A helical minibinder against ribosomal silencing factor RsfS

The target was RsfS from Bacillota, a protein that keeps the two ribosomal subunits from joining. The site lay on the exposed face of a beta sheet, where nonpolar and charged side chains mingled, bordered by loops and a helical stretch.

Target sequence: MTLKEVIIAAIEEKKGANLTVCDFENQGYIVDAYLIADAPSIRQVAAIVDQIEESVKKAGYTIYRIEGGKESRWILVDCGDVVAHIFQTEERSVYQLERLWADACKQK

Starting binder, 74 residues: NEEVDRLERLLEKIANDDPDFREAISAVFEAIKMFRAVEENLEDEIDEEAVRFLQATIRVAAEKIIKKYEKKRQ

Computed backbone of the complex, before any changes:
Amino acid sequence: MTLKEVIIAAIEEKKGANLTVCDFENQGYIVDAYLIADAPSIRQVAAIVDQIEESVKKAGYTIYRIEGGKESRWILVDCGDVVAHIFQTEERSVYQLERLWADACKQK
Amino acid sequence: NEEVDRLERLLEKIANDDPDFREAISAVFEAIKMFRAVEENLEDEIDEEAVRFLQATIRVAAEKIIKKYEKKRQ
Repeated sequence: MTLKEVIIAAIEEKKGANLTVCDFENQGYIVDAYLIADAPSIRQVAAIVDQIEESVKKAGYTIYRIEGGKESRWILVDCGDVVAHIFQTEERSVYQLERLWADACKQK
Repeated sequence: NEEVDRLERLLEKIANDDPDFREAISAVFEAIKMFRAVEENLEDEIDEEAVRFLQATIRVAAEKIIKKYEKKRQ
């Protein structure tokens, strides 16, 4: 399984919602993909991130950094060639950030 | 913000030197614009968390661009 596929499966296993895949593999961008998902509570956000971390390590990939913690409404998981953003479903910041990256994907 | 300002200047230099990075850098500049808009209009703890998250997002993206730029120049 590719790194992107491993992370998508982890998000889906923990019932992440509104999964958006910004795939840059054909364009030589800074990463191969951005993955964006949300969940209704900070506990579920943390659970999704824990699953990503476990699954990525099990598949033999590296976690480079995680920004945010168990009480964060937004967590960034840097897996190298794929970066995941997991949000609580609060609307203000999620809509702005999601639109930013979705627009970049659409341009390609 | 000193970090964001420094990263913006470095990214401007890269974009001027190598047009292949302009599209990726433009996306980071949009994130910087959003960061500054939120930072100037802080209203509560949620906005403060958004500012910290946006700064981290900008930093991660900029670092990856810088690493690719340096590798390409080898």

All structures and outcomes described here were predicted by computation, and none has been tested in the laboratory.

The starting binder laid its third helix across the sheet. Its Phe53 sat among target Trp74, Leu76, His85, Phe87 and Leu97, while its Glu49, Arg59, Glu63 and Lys64 formed salt bridges with target Arg73, Glu67, Arg65 and Asp78, respectively. The second helix touched target Ile30 and Leu97. All substitutions were in the binder, and each mutant was built on, and compared with, the best design so far.

Ala31Gly + Lys64Tyr was inferior to the starting design by the score, and could not be placed reliably on the target. Ala31, in the second helix, had only grazed target Leu100. Lys64 had lain against target Ile30 and Val31, paired with Asp78 and hydrogen-bonded to the Gly80 backbone. Tyrosine lacks the charge for that pairing, and glycine tends to loosen a helix, so either may have contributed.

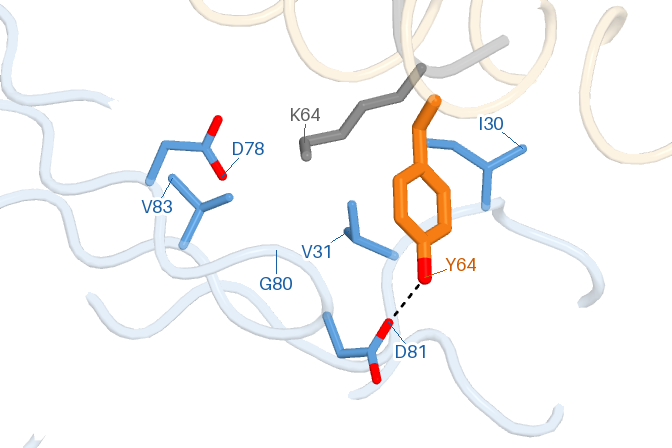
Lys64Tyr near target Ile30, Val31, Asp78 and Gly80, with the old side chain gray, the new one orange and target residues blue. Each close-up shows one of several predicted models, with close polar atoms joined by dashes; the description keeps to bonds found in a majority of the models.

Met34Phe + Lys64His scored about level with the start and was not kept. In the second helix, Phe34 rested on target Leu100 where methionine had met Leu97. His64 still lay against target Ile30 and Val31 but lost the lysine's polar bonds, and binder Phe53 exchanged target His85 for Ile75. Both substitutions may have been tolerated, or their effects may have cancelled.

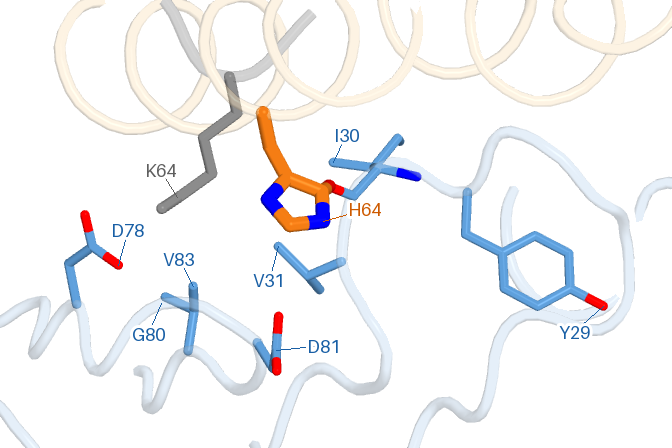
Lys64His beside target Ile30, Val31, Asp78 and Gly80.

Ala24Pro + Glu48Arg was superior by the score and became the best design so far. Ala24, in the second helix, had touched target Ile30, and proline reached Tyr29 as well. Position 48, in the third helix, had no lasting target contact before or after. Proline rings pack well against aromatic side chains, which offers a plausible explanation, although neither substitution was tried alone.

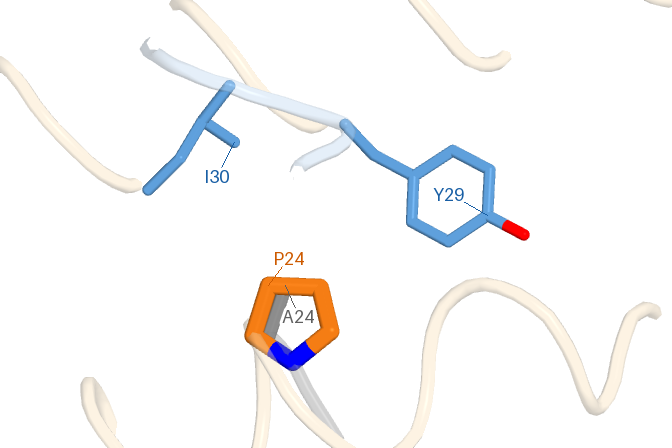
Ala24Pro with target Tyr29 and Ile30.

Glu49Tyr proved far inferior to this new design. The glutamate had lain against target Arg73 and Trp74, making both a salt bridge and a backbone hydrogen bond with the arginine. With tyrosine, no dependable binding arrangement was predicted, suggesting that a bulky neutral ring suited this polar spot poorly.

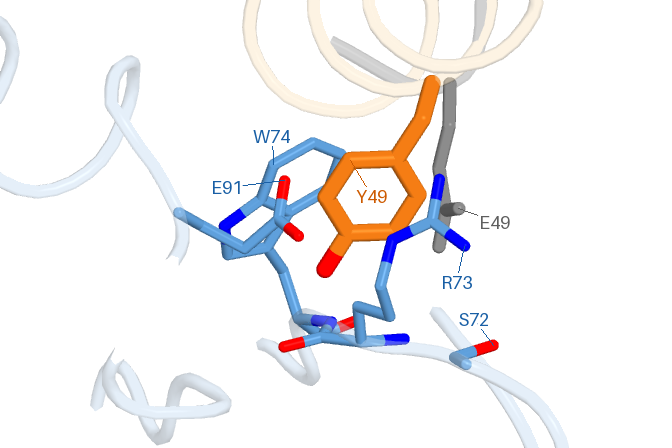
Glu49Tyr, overlaid on the earlier design's pose, near target Ser72, Arg73 and Trp74.

By the score, Asp20Arg + Met34Ile + Glu63Lys was also far inferior, and its position on the target was uncertain. Asp20 had made no stable contact, whereas Met34 had rested on target Gln96 and Leu100, and Glu63 had paired with target Arg65. Lysine at 63 would turn that attraction into repulsion, though its share of the loss could not be separated.

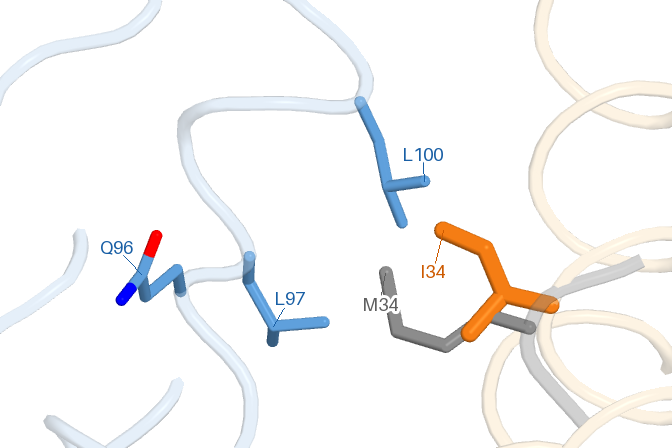
Met34Ile alongside target Gln96, Leu97 and Leu100.

Arg59Tyr + Glu63Gln + Ile65Leu, all in the third helix, gave a far inferior score and no trustworthy model of the complex. Neutral residues replaced the partners of target Glu67 and Arg65, and the side chain facing target Ile30 changed shape. Losing the salt bridges was a likely contributor.

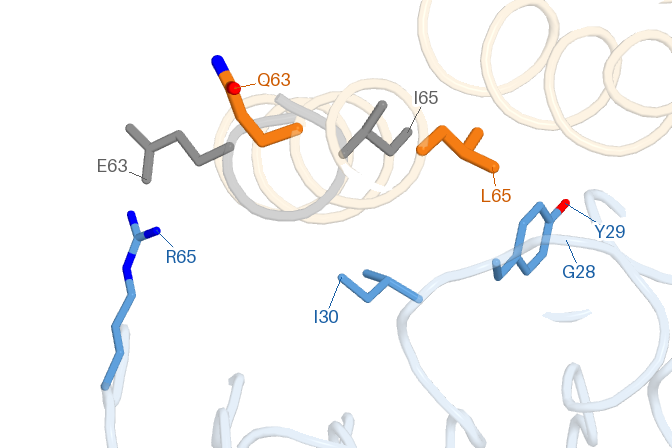
Ile65Leu and Glu63Gln near target Tyr29, Ile30 and Arg65.

The mutant Glu30Lys + Ile65Leu was inferior. Glu30, in the second helix, had brushed target Leu100, and lysine brushed both Leu100 and Asp103. Leu65 kept the contact with target Ile30, while binder Glu23 gained packing and a hydrogen bond with target Tyr29. These contacts did not explain the decline.

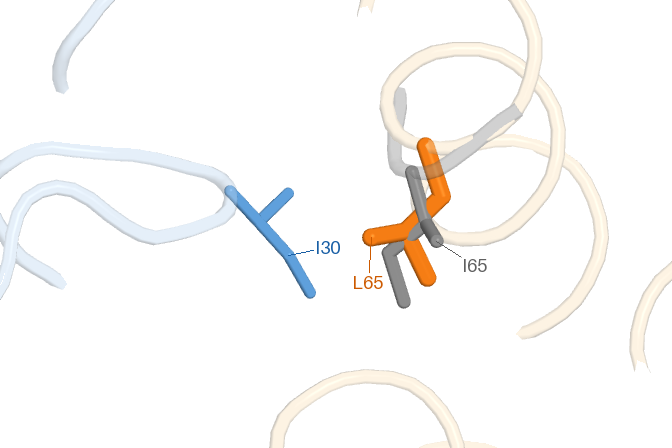
Ile65Leu next to target Ile30.

Glu49Arg was inferior by the score, and left the binder's placement in doubt. The glutamate that had paired with target Arg73 gave way to a side chain of the same charge as that arginine, so repulsion was a reasonable explanation.

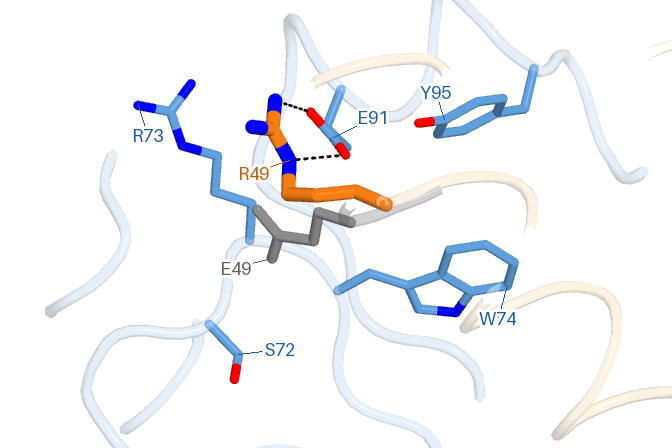
Glu49Arg with target Ser72, Arg73, Trp74 and Glu91.

Glu30Asp likewise produced an inferior score. Both acids merely skimmed target Leu100, so the interface offered no clear reason. Aspartate is less favorable in helices than glutamate, and the cost may have arisen within the binder.

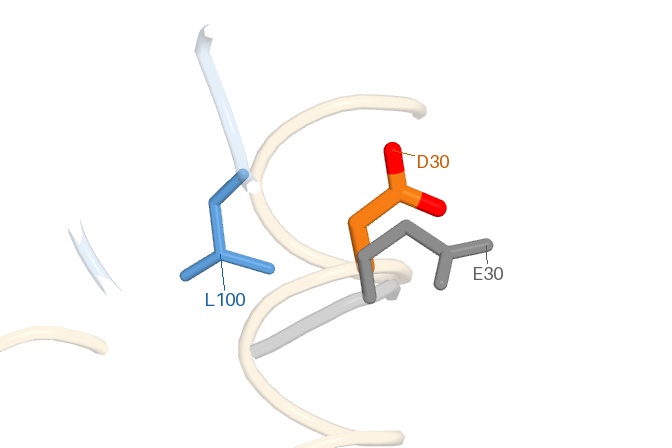
Glu30Asp beside target Leu100.

Leu54Ile was inferior to the best design so far. Leucine, in the third helix, had lightly touched target Leu97, whereas isoleucine leaned on Trp74 and the binder shifted. Binder Ala50 moved from target Trp74 to Tyr95, and binder Met34 left target Gln96. Binder Glu49 lost its hydrogen bond to the target Arg73 backbone and approached the like-charged target Glu91. Branching close to the helix backbone may have disturbed the fit of the whole region.

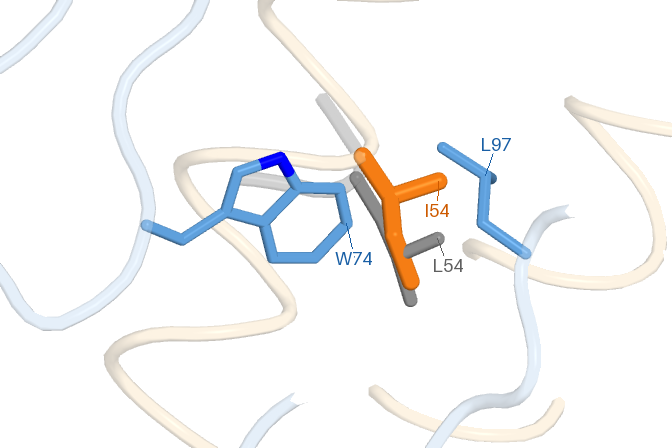
Leu54Ile near target Trp74 and Leu97.

Phe53Met was far superior by the score and was carried forward. The phenyl ring had contacted target Trp74, His85, Phe87 and Leu97. Methionine kept Trp74 and otherwise settled on target Glu67, Ile75 and Leu76, all in the sheet. Elsewhere, binder Glu23, Val38 and Ile46 gained contacts with target Tyr29, Tyr95 and Arg73, respectively. Binder Met34 and Ala50 parted from target Gln96 and Trp74, and binder Arg59 lost its salt bridge. The slimmer, flexible side chain probably let the helix seat itself better, outweighing those losses.

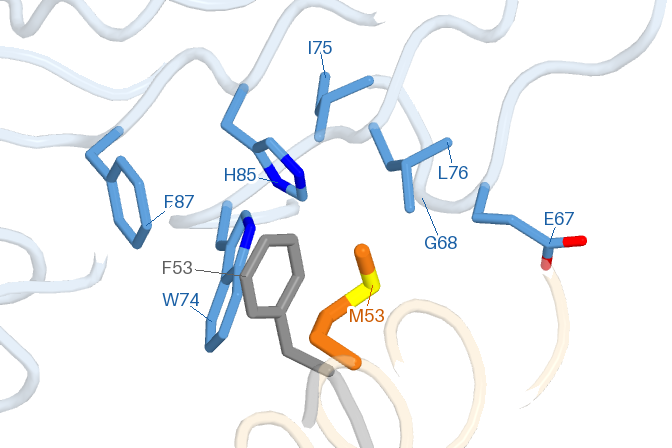
Phe53Met among target Glu67, Trp74, Ile75, Leu76, His85 and Phe87.

Glu49Gln + Ile65Val left the score essentially unchanged and was set aside. By now Glu49 was hydrogen-bonding to target Ser72 and the Arg73 backbone, without the salt bridge. Glutamine made only glancing contact with that loop, and valine still met target Ile30. A neutral polar residue of similar size thus seemed acceptable at 49, at least in this combination.

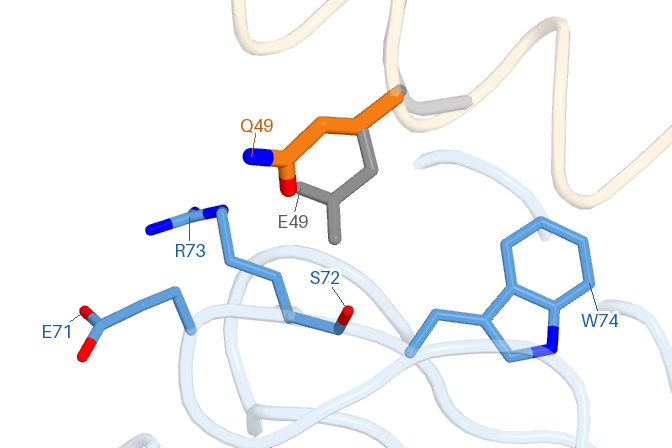
Glu49Gln by target Glu71, Ser72 and Arg73.

Ala31Leu was neither superior nor inferior, so alanine stayed. Both side chains lay against target Leu100. Binder Glu30 and Thr57 gained packing with target Leu100 and Leu76, while binder Glu23 lost target Tyr29. There was apparently room for extra bulk here, but no net reward.

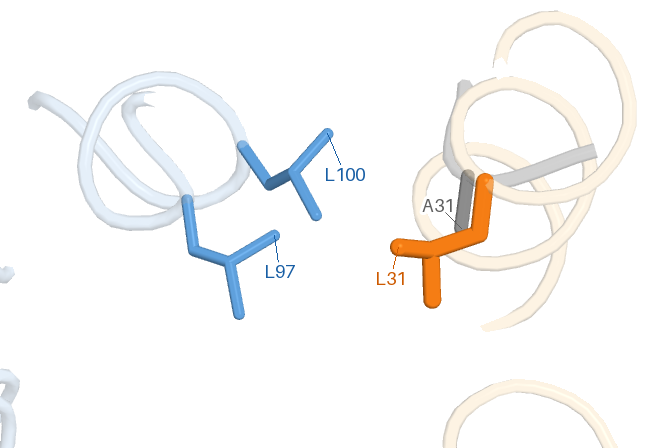
Ala31Leu with target Leu97 and Leu100.

Glu30His + Glu49Lys + Lys68Val came out far inferior by the score. His30 remained at the fringe of target Leu100. Lys49 lost the hydrogen bonds to target Ser72 and Arg73 and only grazed Glu71. Valine at 68 could not replace the lysine's hydrogen bonds to the backbone of target Gly28 and Tyr29, and binder Glu23 also left that tyrosine. Losing polar anchors at both ends of the third helix plausibly accounted for much of the fall.

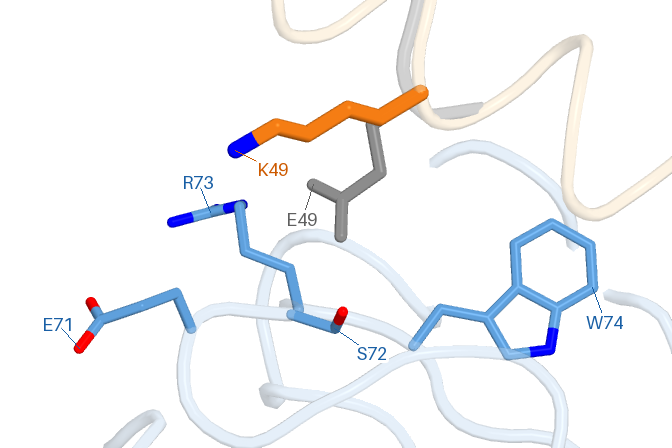
Glu49Lys near target Glu71, Ser72 and Arg73.

The score for Met53Trp + Val60Ile was also far inferior. Ile60 kept valine's contacts with target Arg65 and Leu76. Tryptophan, however, left target Glu67, Ile75 and Leu76 for roughly the patch phenylalanine had occupied, adding Ser93 and a hydrogen bond to His85. The binder shifted, and its Glu23, Pro24 and Ala31 lost target Tyr29, Ile30 and Leu100, respectively. Binder Arg59 paired again with target Glu67 but neared the positive Arg65. The large ring may have levered the second helix away, although Val60Ile could have contributed.

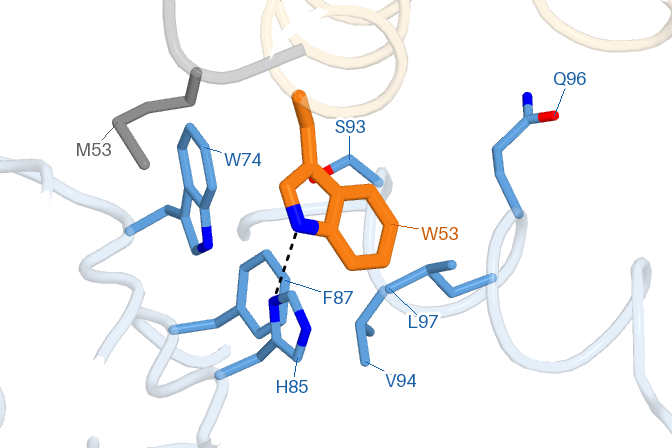
Met53Trp among target Trp74, His85, Phe87, Ser93 and Leu97.

Asp44Ser made no appreciable difference to the score and was not retained. Neither side chain at this binder loop position held a persistent contact with the target.

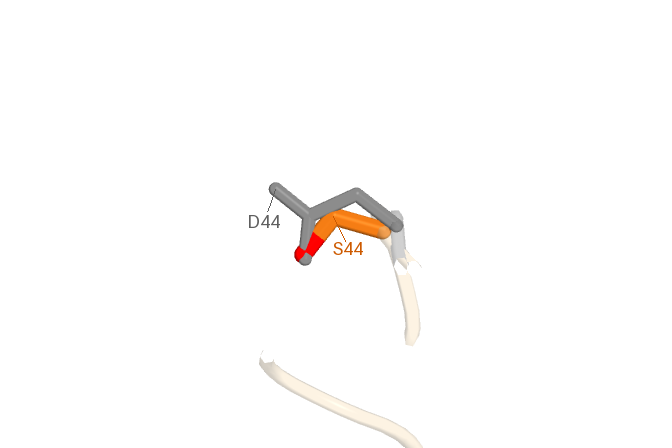
Asp44Ser, with no target residue close enough to be drawn.

Phe21Leu + Val28Ala + Ala50Gly was superior by the score and was adopted. Positions 21 and 28, in the second helix, had no regular target contact in either form. Ala50 had rested on target Tyr95, whereas glycine only skirted Trp74, Glu91 and Tyr95, and binder Val38 lost that tyrosine too. Smaller side chains may have let the helices settle differently, but the contacts did not account for the gain, and no single substitution could be credited.

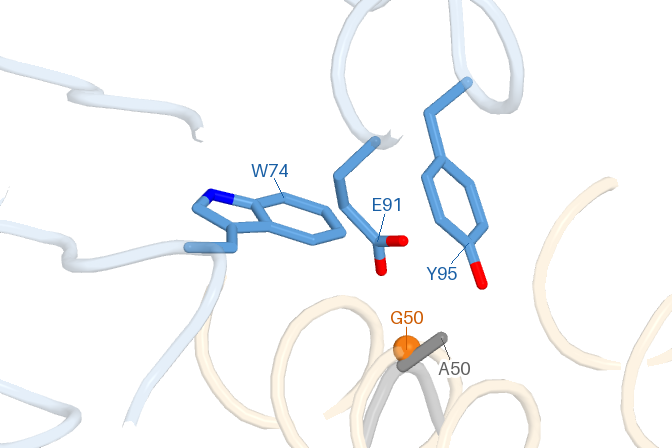
Ala50Gly beside target Trp74, Glu91 and Tyr95.

That mutant was the best design overall, far superior to the start by the score and with a confidently predicted interface. It carried Phe21Leu + Ala24Pro + Val28Ala + Glu48Arg + Ala50Gly + Phe53Met.

Final binder: NEEVDRLERLLEKIANDDPDLREPISAAFEAIKMFRAVEENLEDEIDREGVRMLQATIRVAAEKIIKKYEKKRQ

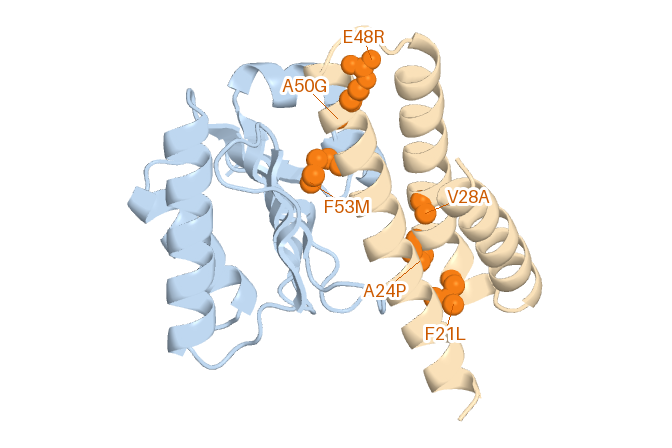
The final complex, with the target pale blue, the binder pale orange and side chains that differ from the start as orange spheres.

For this target, the predictions favored a helix lying across the sheet with a flexible nonpolar side chain at binder position 53, where methionine met target Trp74, Ile75 and Leu76. Binder Leu54, Ala56, Thr57 and Val60 completed this center. To the sides, binder Pro24 covered target Tyr29 and Ile30, an aliphatic residue at 65 also met Ile30, and alanine at 31 sufficed for target Leu100.

Around the center they favored matched polar groups: glutamate, or perhaps glutamine, at binder position 49 beside target Ser72 and Arg73, an acid at 63 for target Arg65, and lysines at 64 and 68 for target Asp78 and exposed loop backbone. The evidence for 63, 64 and 68 came only from contacts and combined substitutions. The predictions disfavored large aromatic rings at 53, tyrosine or a positive charge at 49, isoleucine at 54 and aspartate at 30.